Editing a minibinder against an ATP-cone protein

The target is an ATP-cone domain-containing protein from a Candidatus Saccharibacteria bacterium: MFTSLESVDLSSSIHVNCPEGLEPFQRDKLFMSIFDSLKHRKAAIHDATALTDTVLNKLLPYMQNISINKLEIKKIVIDTLLKFDKVAATHYQAFHPLT

The starting binder has 73 residues: DAEFERILRAARRSPAVAMRHLQLVSRRMIRLQALINNSGGRARARYERMADEAHSQYDQLKAAGGYENIPVL

The two are predicted to dock like this:
């Protein structure tokens, strides 16, 4: 059985470097950014949920006291999308440029 | 639905309100997908319709709040 405390611990283990300072990682925003690039797909919610879980697993090495900047998260998302749907990856890069 | 229209009016006045409701709708979409995965027949069809409605609400909230794309984290 998975508890809500474990979900909170996962979220509180990663901080995102933003222009205004460090902010806690929010799974909801990650999901929405990925979902927006997958809306052309028939099962967009299913695909975005699965890809969000894949990205979260790739973020596990950063869960201790490590902050990660938005650029690194974007790179992980783009790499994950490239392996799944090149159109989605292109869309994501256009709206979330690495530079 | 009168409740959703009230939410849209508030979201048009405040991008922060729009974002709060976008997050709530996205959580509902994720939960509905889990229900779809674990159901069949009429129950699955109902969850699929609810997921379609949530997707429509997501798009309307984005438009109301003026979000062309969701900021990365």
């Amino acid at each position: 059985m998975f508890t809500s405390l474990e979900s909170v611990d996962l979220s509180s283990s990663i901080h995102v470097n933003c222009p205004e300072g460090l902010e806690p990682f929010q799974r909801d925003k990650l999901f929405m950014s990925i979902f927006d690039s997958l809306k052309h797909r028939k099962a967009a919610i299913h695909d975005a949920t699965a890809l969000t879980d894949t990205v979260l697993n790739k973020l596990l090495p950063y869960m201790q006291n490590i902050s990660i900047n938005k650029l690194e998260i974007k790179k992980i998302v783009i790499d994950t999308l490239l392996k799944f749907d090149k159109v989605a990856a292109t869309h994501y890069q256009a709206f979330h440029p690495l530079t | 639905d009168a409740e959703f229209e009230r939410i849209l009016r508030a979201a048009r006045r405040s991008p922060a309100v729009a974002m709060r409701h976008l997050q709530l709708v996205s959580r509902r979409m994720i939960r509905l997908q889990a229900l779809i995965n674990n159901s069949g027949g009429r129950a699955r069809a109902r969850y699929e319709r609810m997921a379609d409605e949530a997707h429509s609400q997501y798009d309307q909230l984005k438009a109301a709040g003026g979000y062309e794309n969701i900021p990365v984290l």

The site is mostly helical. Target F31, M32, F35 and I45 offer a hydrophobic surface, with charged D28, K29, D36 and K39 around it. The binder meets it with its second and third helices and its C-terminal loop. Every structure and outcome here comes from computation, not experiment. Each variant is built on the running best and compared with it, and edits always refer to the binder.

Q: Does R27Q+D59L compromise binding?

A: No, predicted binding is intact. On helix 2, Q27 replaces a salt bridge to target D28 with a hydrogen bond. On helix 3, L59 gives up the salt bridge to target K39. Neither charge pair looks essential, but with no gain, the starting design stays.

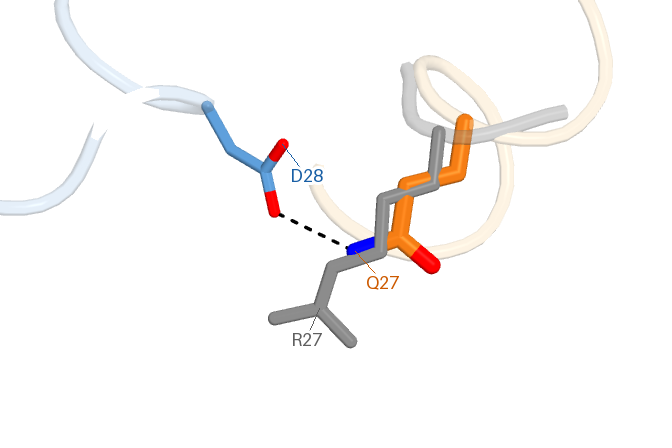
R27Q beside target D28, with the old side chain gray, the new one orange and the target's residues blue. Dashes in these pictures mark polar contacts in a single prediction; the description keeps to bonds found in a majority of the models.

Q: Does M29P+I30Y make this a weaker binder?

A: Yes, much weaker in the prediction, with no reliable placement on the target. In the running best, M29 lies against target F31, F35 and I45, and I30 against F31. Proline probably disrupts helix 2, though the bulky tyrosine may also contribute.

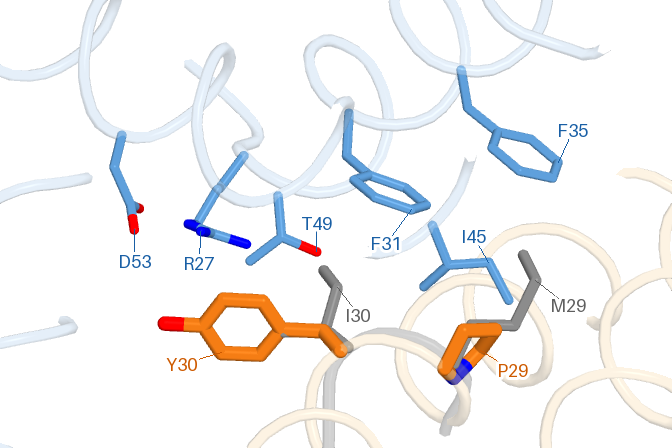
M29P+I30Y laid onto the earlier pose, near target F31, F35 and I45.

Q: Is it correct that L22D+Y58F outperforms the running best?

A: No, it is predicted to underperform badly, and its pose is uncertain. Y58, on helix 3, normally touches target M32, F35 and K39 and hydrogen-bonds to D36. Phenylalanine lacks the hydroxyl for that bond, while D22 puts a charge near hydrophobic target M32. Either could be costly.

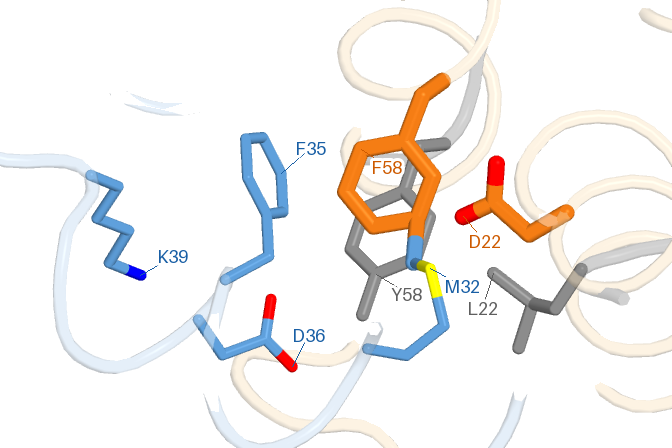
L22D+Y58F with target M32, F35, D36 and K39.

Q: Should I prioritize Q23K+Y58I?

A: No, predicted binding falls sharply, and no dependable complex emerges. Q23, on helix 2, had hydrogen-bonded to target Q26 and rested against D28. Isoleucine at 58 has neither tyrosine's ring nor its hydroxyl, a plausible cause that can't be separated from Q23K.

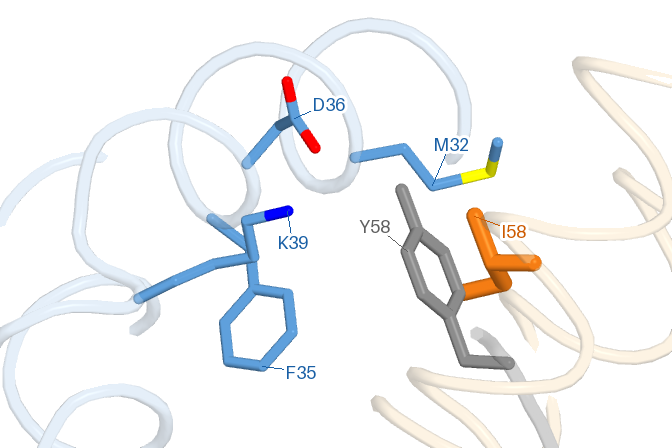
Y58I with target M32, F35, D36 and K39.

Q: Does M19Q+I30L+K62L+L73M compromise binding?

A: Yes, severely, by the prediction, and the binder finds no settled position. Leucine cannot keep K62's salt bridge to target D36. The other edits alter residues touching target K29 (M19), F31 (I30) and V16, F25 and I73 (the terminal L73), so no single cause stands out.

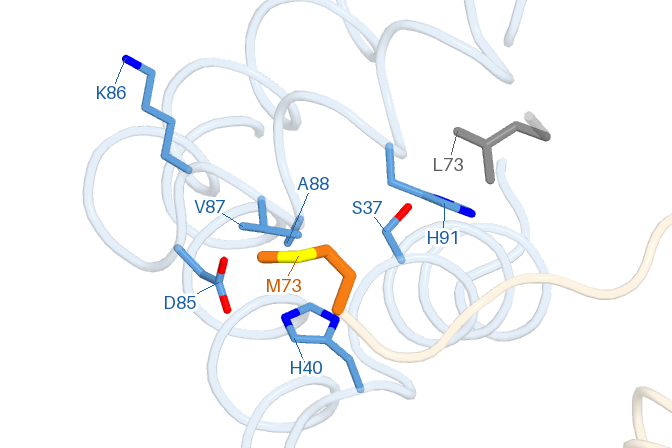
L73M laid onto the earlier pose, with target residues including S37, H40, V87 and H91.

Q: Is the binder weaker with S26A+R42A?

A: Not weaker; it is predicted to be stronger, and becomes the running best. A26 sits against target F31 and M32, as serine did, while position 42 on helix 3 makes no lasting contact either way. Alanine favors helices and may suit that hydrophobic spot better than a hydroxyl. The C-terminal loop also shifts, with P71 reaching target H96 and V72 replacing I70 against M32.

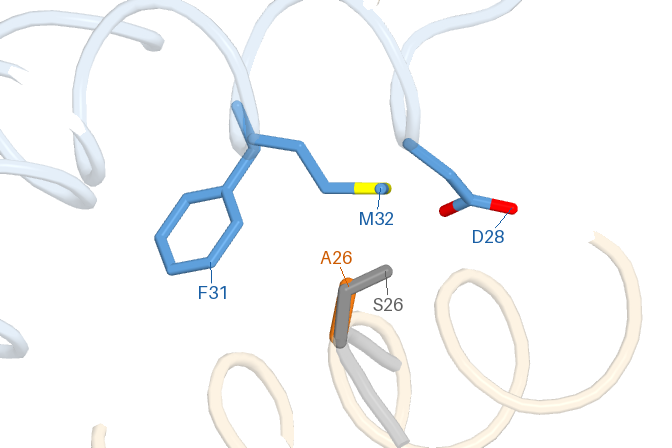
S26A with target D28, F31 and M32.

Q: Does N69H+I70D outperform the running best?

A: It does, in the prediction, and both edits carry forward. In the C-terminal loop, H69 only grazes target F95, as asparagine did, and position 70 stays off the target. M19 even loses touch with target K29, and L73 loses a backbone hydrogen bond to target K70. The contacts don't explain the gain.

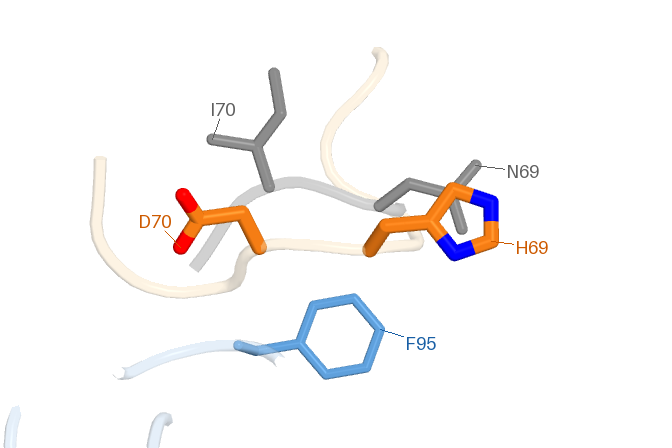
N69H+I70D near target F95.

Q: Is R27Q+Q33A worth prioritizing?

A: Not particularly; predicted binding is about level, so the running best stands. Q27 again hydrogen-bonds to target D28. Farther along helix 2, A33 keeps contact with target T49 but loses glutamine's hydrogen bond to the backbone of target H46, which appears dispensable here.

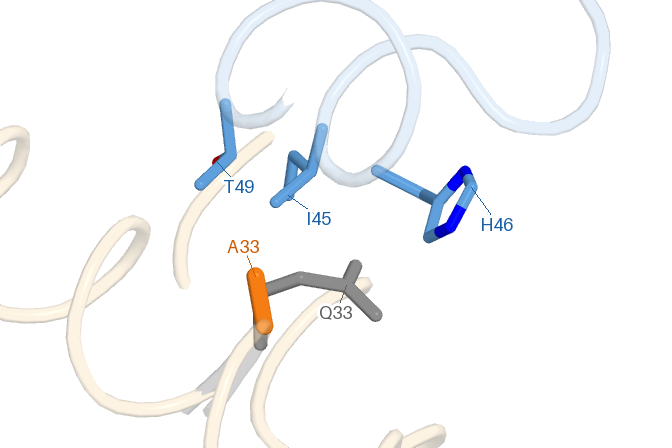
Q33A with target I45, H46 and T49.

Q: Does L22I+R27Y compromise binding?

A: Yes, predicted binding suffers greatly. I22 still touches target M32, but Y27 loses arginine's contact with D28. Since glutamine has been tolerated at 27, the ring may simply fit poorly there. Beta-branched isoleucine could also be unsettling helix 2.

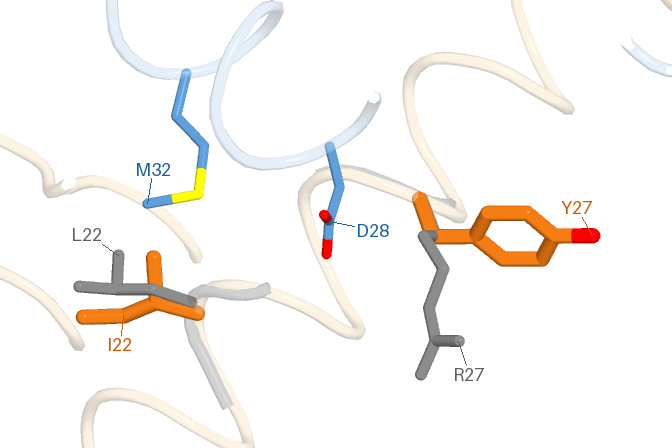
L22I+R27Y with target D28 and M32.

Q: Would Q23N+Y58N+K62N+P71Y make a weaker binder?

A: Yes, far weaker as modelled, without a trustworthy pose. The shorter asparagines probably cannot reproduce Q23's hydrogen bond to target D28, Y58's broad packing or K62's salt bridge to target D36. P71 had only brushed target D36 and H96.

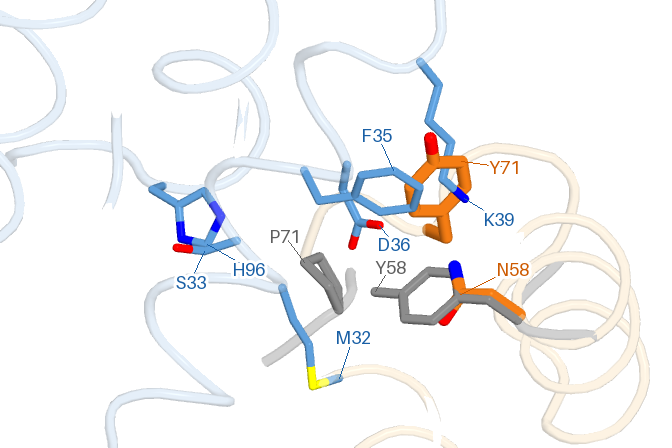
Y58N+P71Y laid onto the earlier pose, near target M32, F35, D36, K39 and H96.

Q: Is it fair to say M29I+R31M+Q33M+H69Y beats the running best?

A: No, it is predicted to fall far short, and its placement is unreliable. R31 and H69 had little or no target contact, and Q33 has already been replaced without apparent cost. That casts suspicion on M29I, whose branched side chain may fit target F31, F35 and I45 less well than flexible methionine, though it isn't tested alone.

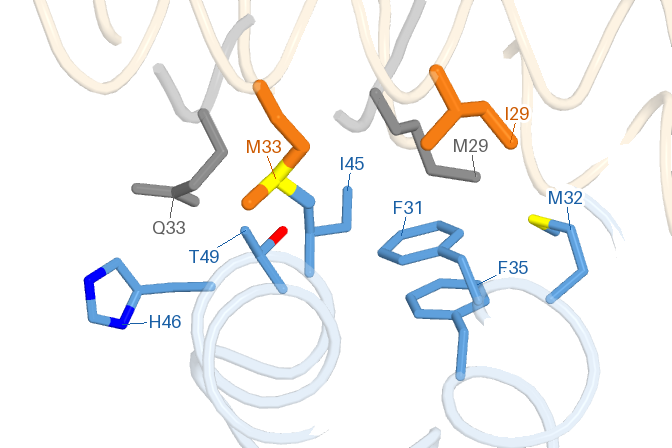
M29I+Q33M with target F31, F35, I45, H46 and T49.

Q: Should Y58L+D59E be a priority?

A: No, expected binding drops steeply. L58 still meets target M32 and F35 but loses K39 and the hydrogen bond to D36. E59 keeps the salt bridge to target K39 while bringing its negative charge close to D36. Both the lost bond and the repulsion could matter.

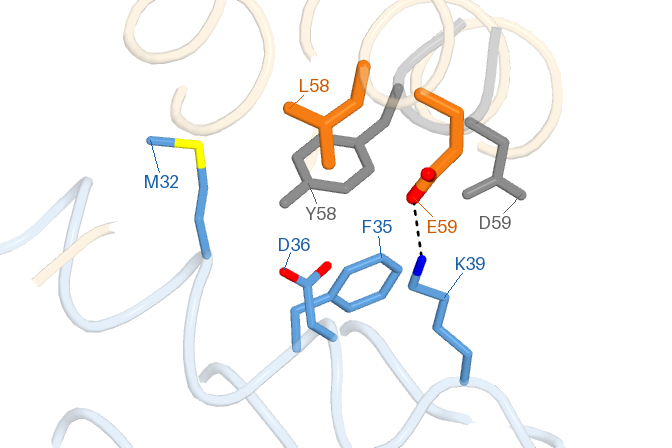
Y58L+D59E with target M32, F35, D36 and K39.

Q: Does Q23Y+M29F+N37L+K62R compromise binding?

A: Yes, heavily in the prediction, leaving the pose in doubt. Rigid rings replace Q23, beside target D28 and K29, and M29, against target F31, F35 and I45, so crowding is possible. R62 keeps the charge that faced target D36, and N37 had only skimmed H46.

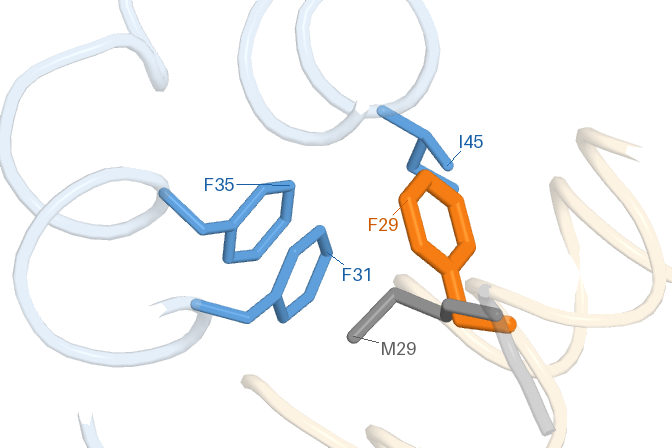
M29F laid onto the earlier pose, with target F31, F35 and I45.

Q: Does A26S+R27Q leave a weaker binder?

A: Yes, predicted binding is weaker. S26 still touches target F31 and M32, and Q27 hydrogen-bonds to D28, but L22 loses target M32 and Q23 loses K29. R27Q has appeared in variants that held level, so the restored serine is the likelier cause, consistent with alanine helping earlier.

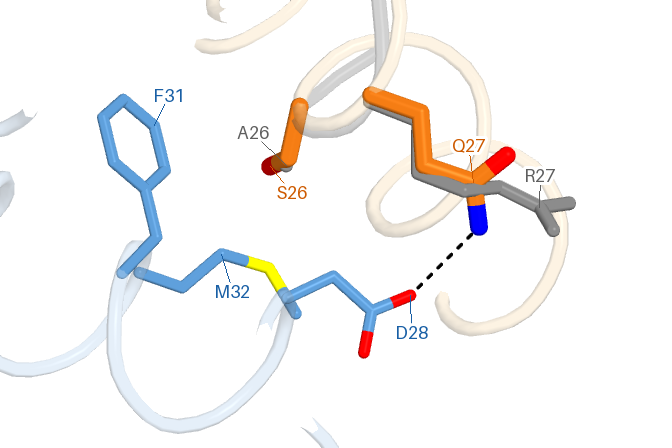
A26S+R27Q with target D28, F31 and M32.

Q: Does N37D+E53T+H55E+D70K outperform the running best?

A: No, it is predicted to be on par and is set aside. On helix 3, E55 rests on target F35 as histidine did, and position 53 remains out of contact. D37 and K70 only brush target H46 and F95, respectively. These peripheral positions seem to tolerate changes of charge.

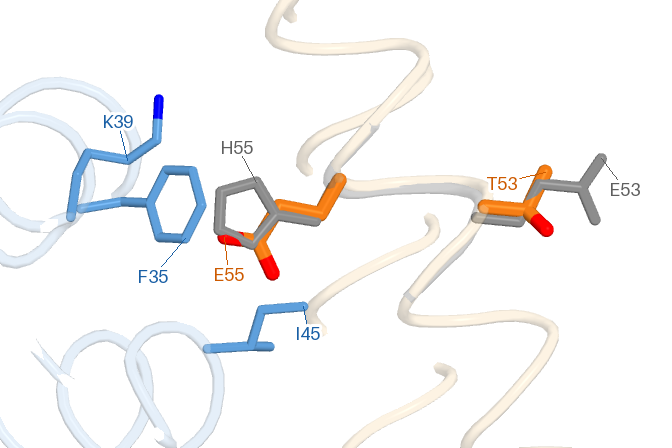
E53T+H55E near target F35, K39 and I45.

Q: Should I put M19F+D59F high on my list?

A: There is no particular reason to; predicted binding hardly moves, and neither edit is kept. F19 adds target K29 to its M32 contact, and F59 trades a salt bridge for packing against target F35 and K39. Meanwhile L22, Q23 and Y58 lose contacts, perhaps cancelling any benefit.

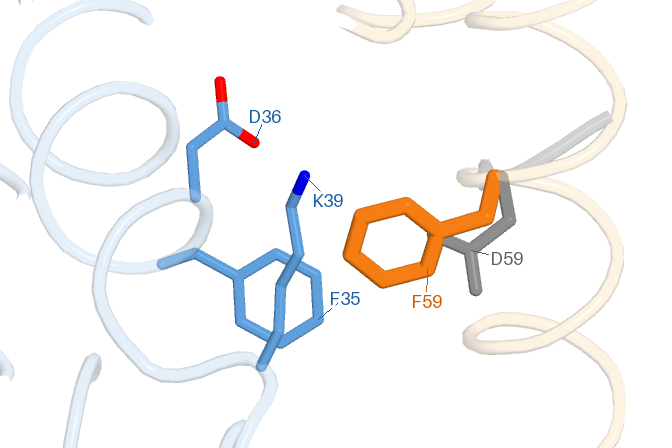
D59F with target F35, D36 and K39.

Q: Does D1S+H21Q+I30M+V72F compromise binding?

A: It doesn't; it strengthens predicted binding and becomes the running best. In the C-terminal loop, F72 covers target M32 as well as K29, which valine already touched. M30 keeps the contact with target F31, positions 1 and 21 stay off the target, and Q23 loses its hydrogen bond to target D28. The ring's extra reach is an appealing explanation, but no variant isolates it.

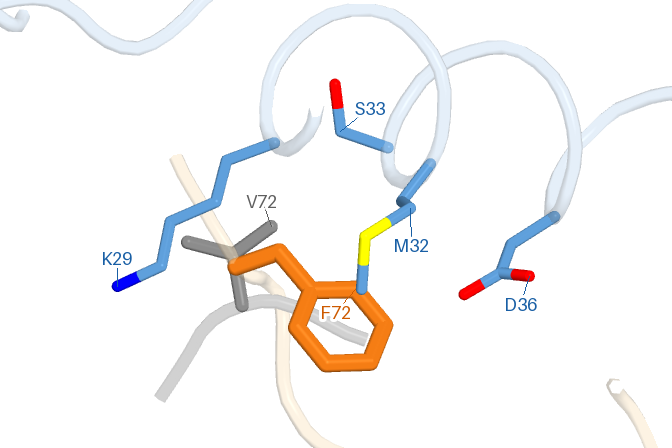
V72F with target K29, M32, S33 and D36.

That variant is the overall best, carrying D1S+H21Q+S26A+I30M+R42A+N69H+I70D+V72F. It is predicted to bind far better than the start, with a confidently modelled interface.

Its sequence is: SAEFERILRAARRSPAVAMRQLQLVARRMMRLQALINNSGGAARARYERMADEAHSQYDQLKAAGGYEHDPFL

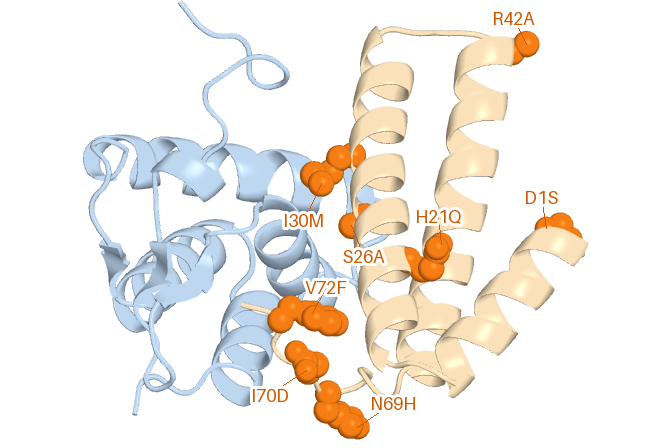
The final complex, with the target pale blue, the binder pale orange and side chains that differ from the start as orange spheres.

What does this target want? The predictions favor close hydrophobic cover of target F31, M32, F35 and I45. On the binder, that means a small alanine at 26, flexible methionine at 29, methionine or isoleucine at 30, and tyrosine at 58, whose hydroxyl also reaches target D36. Every variant replacing M29 or Y58 fares far worse, though always alongside other edits. The same is true of L22, Q23 and K62, the last of which pairs with target D36. In the loop, the best design has an aromatic residue at 72, over target K29 and M32.

The predictions are more relaxed about binder positions 33, 55 and 59, and accept arginine or glutamine at 27. They argue against proline in helix 2, serine at 26, a ring at 27 or 29, and acidic side chains that approach target M32 or D36.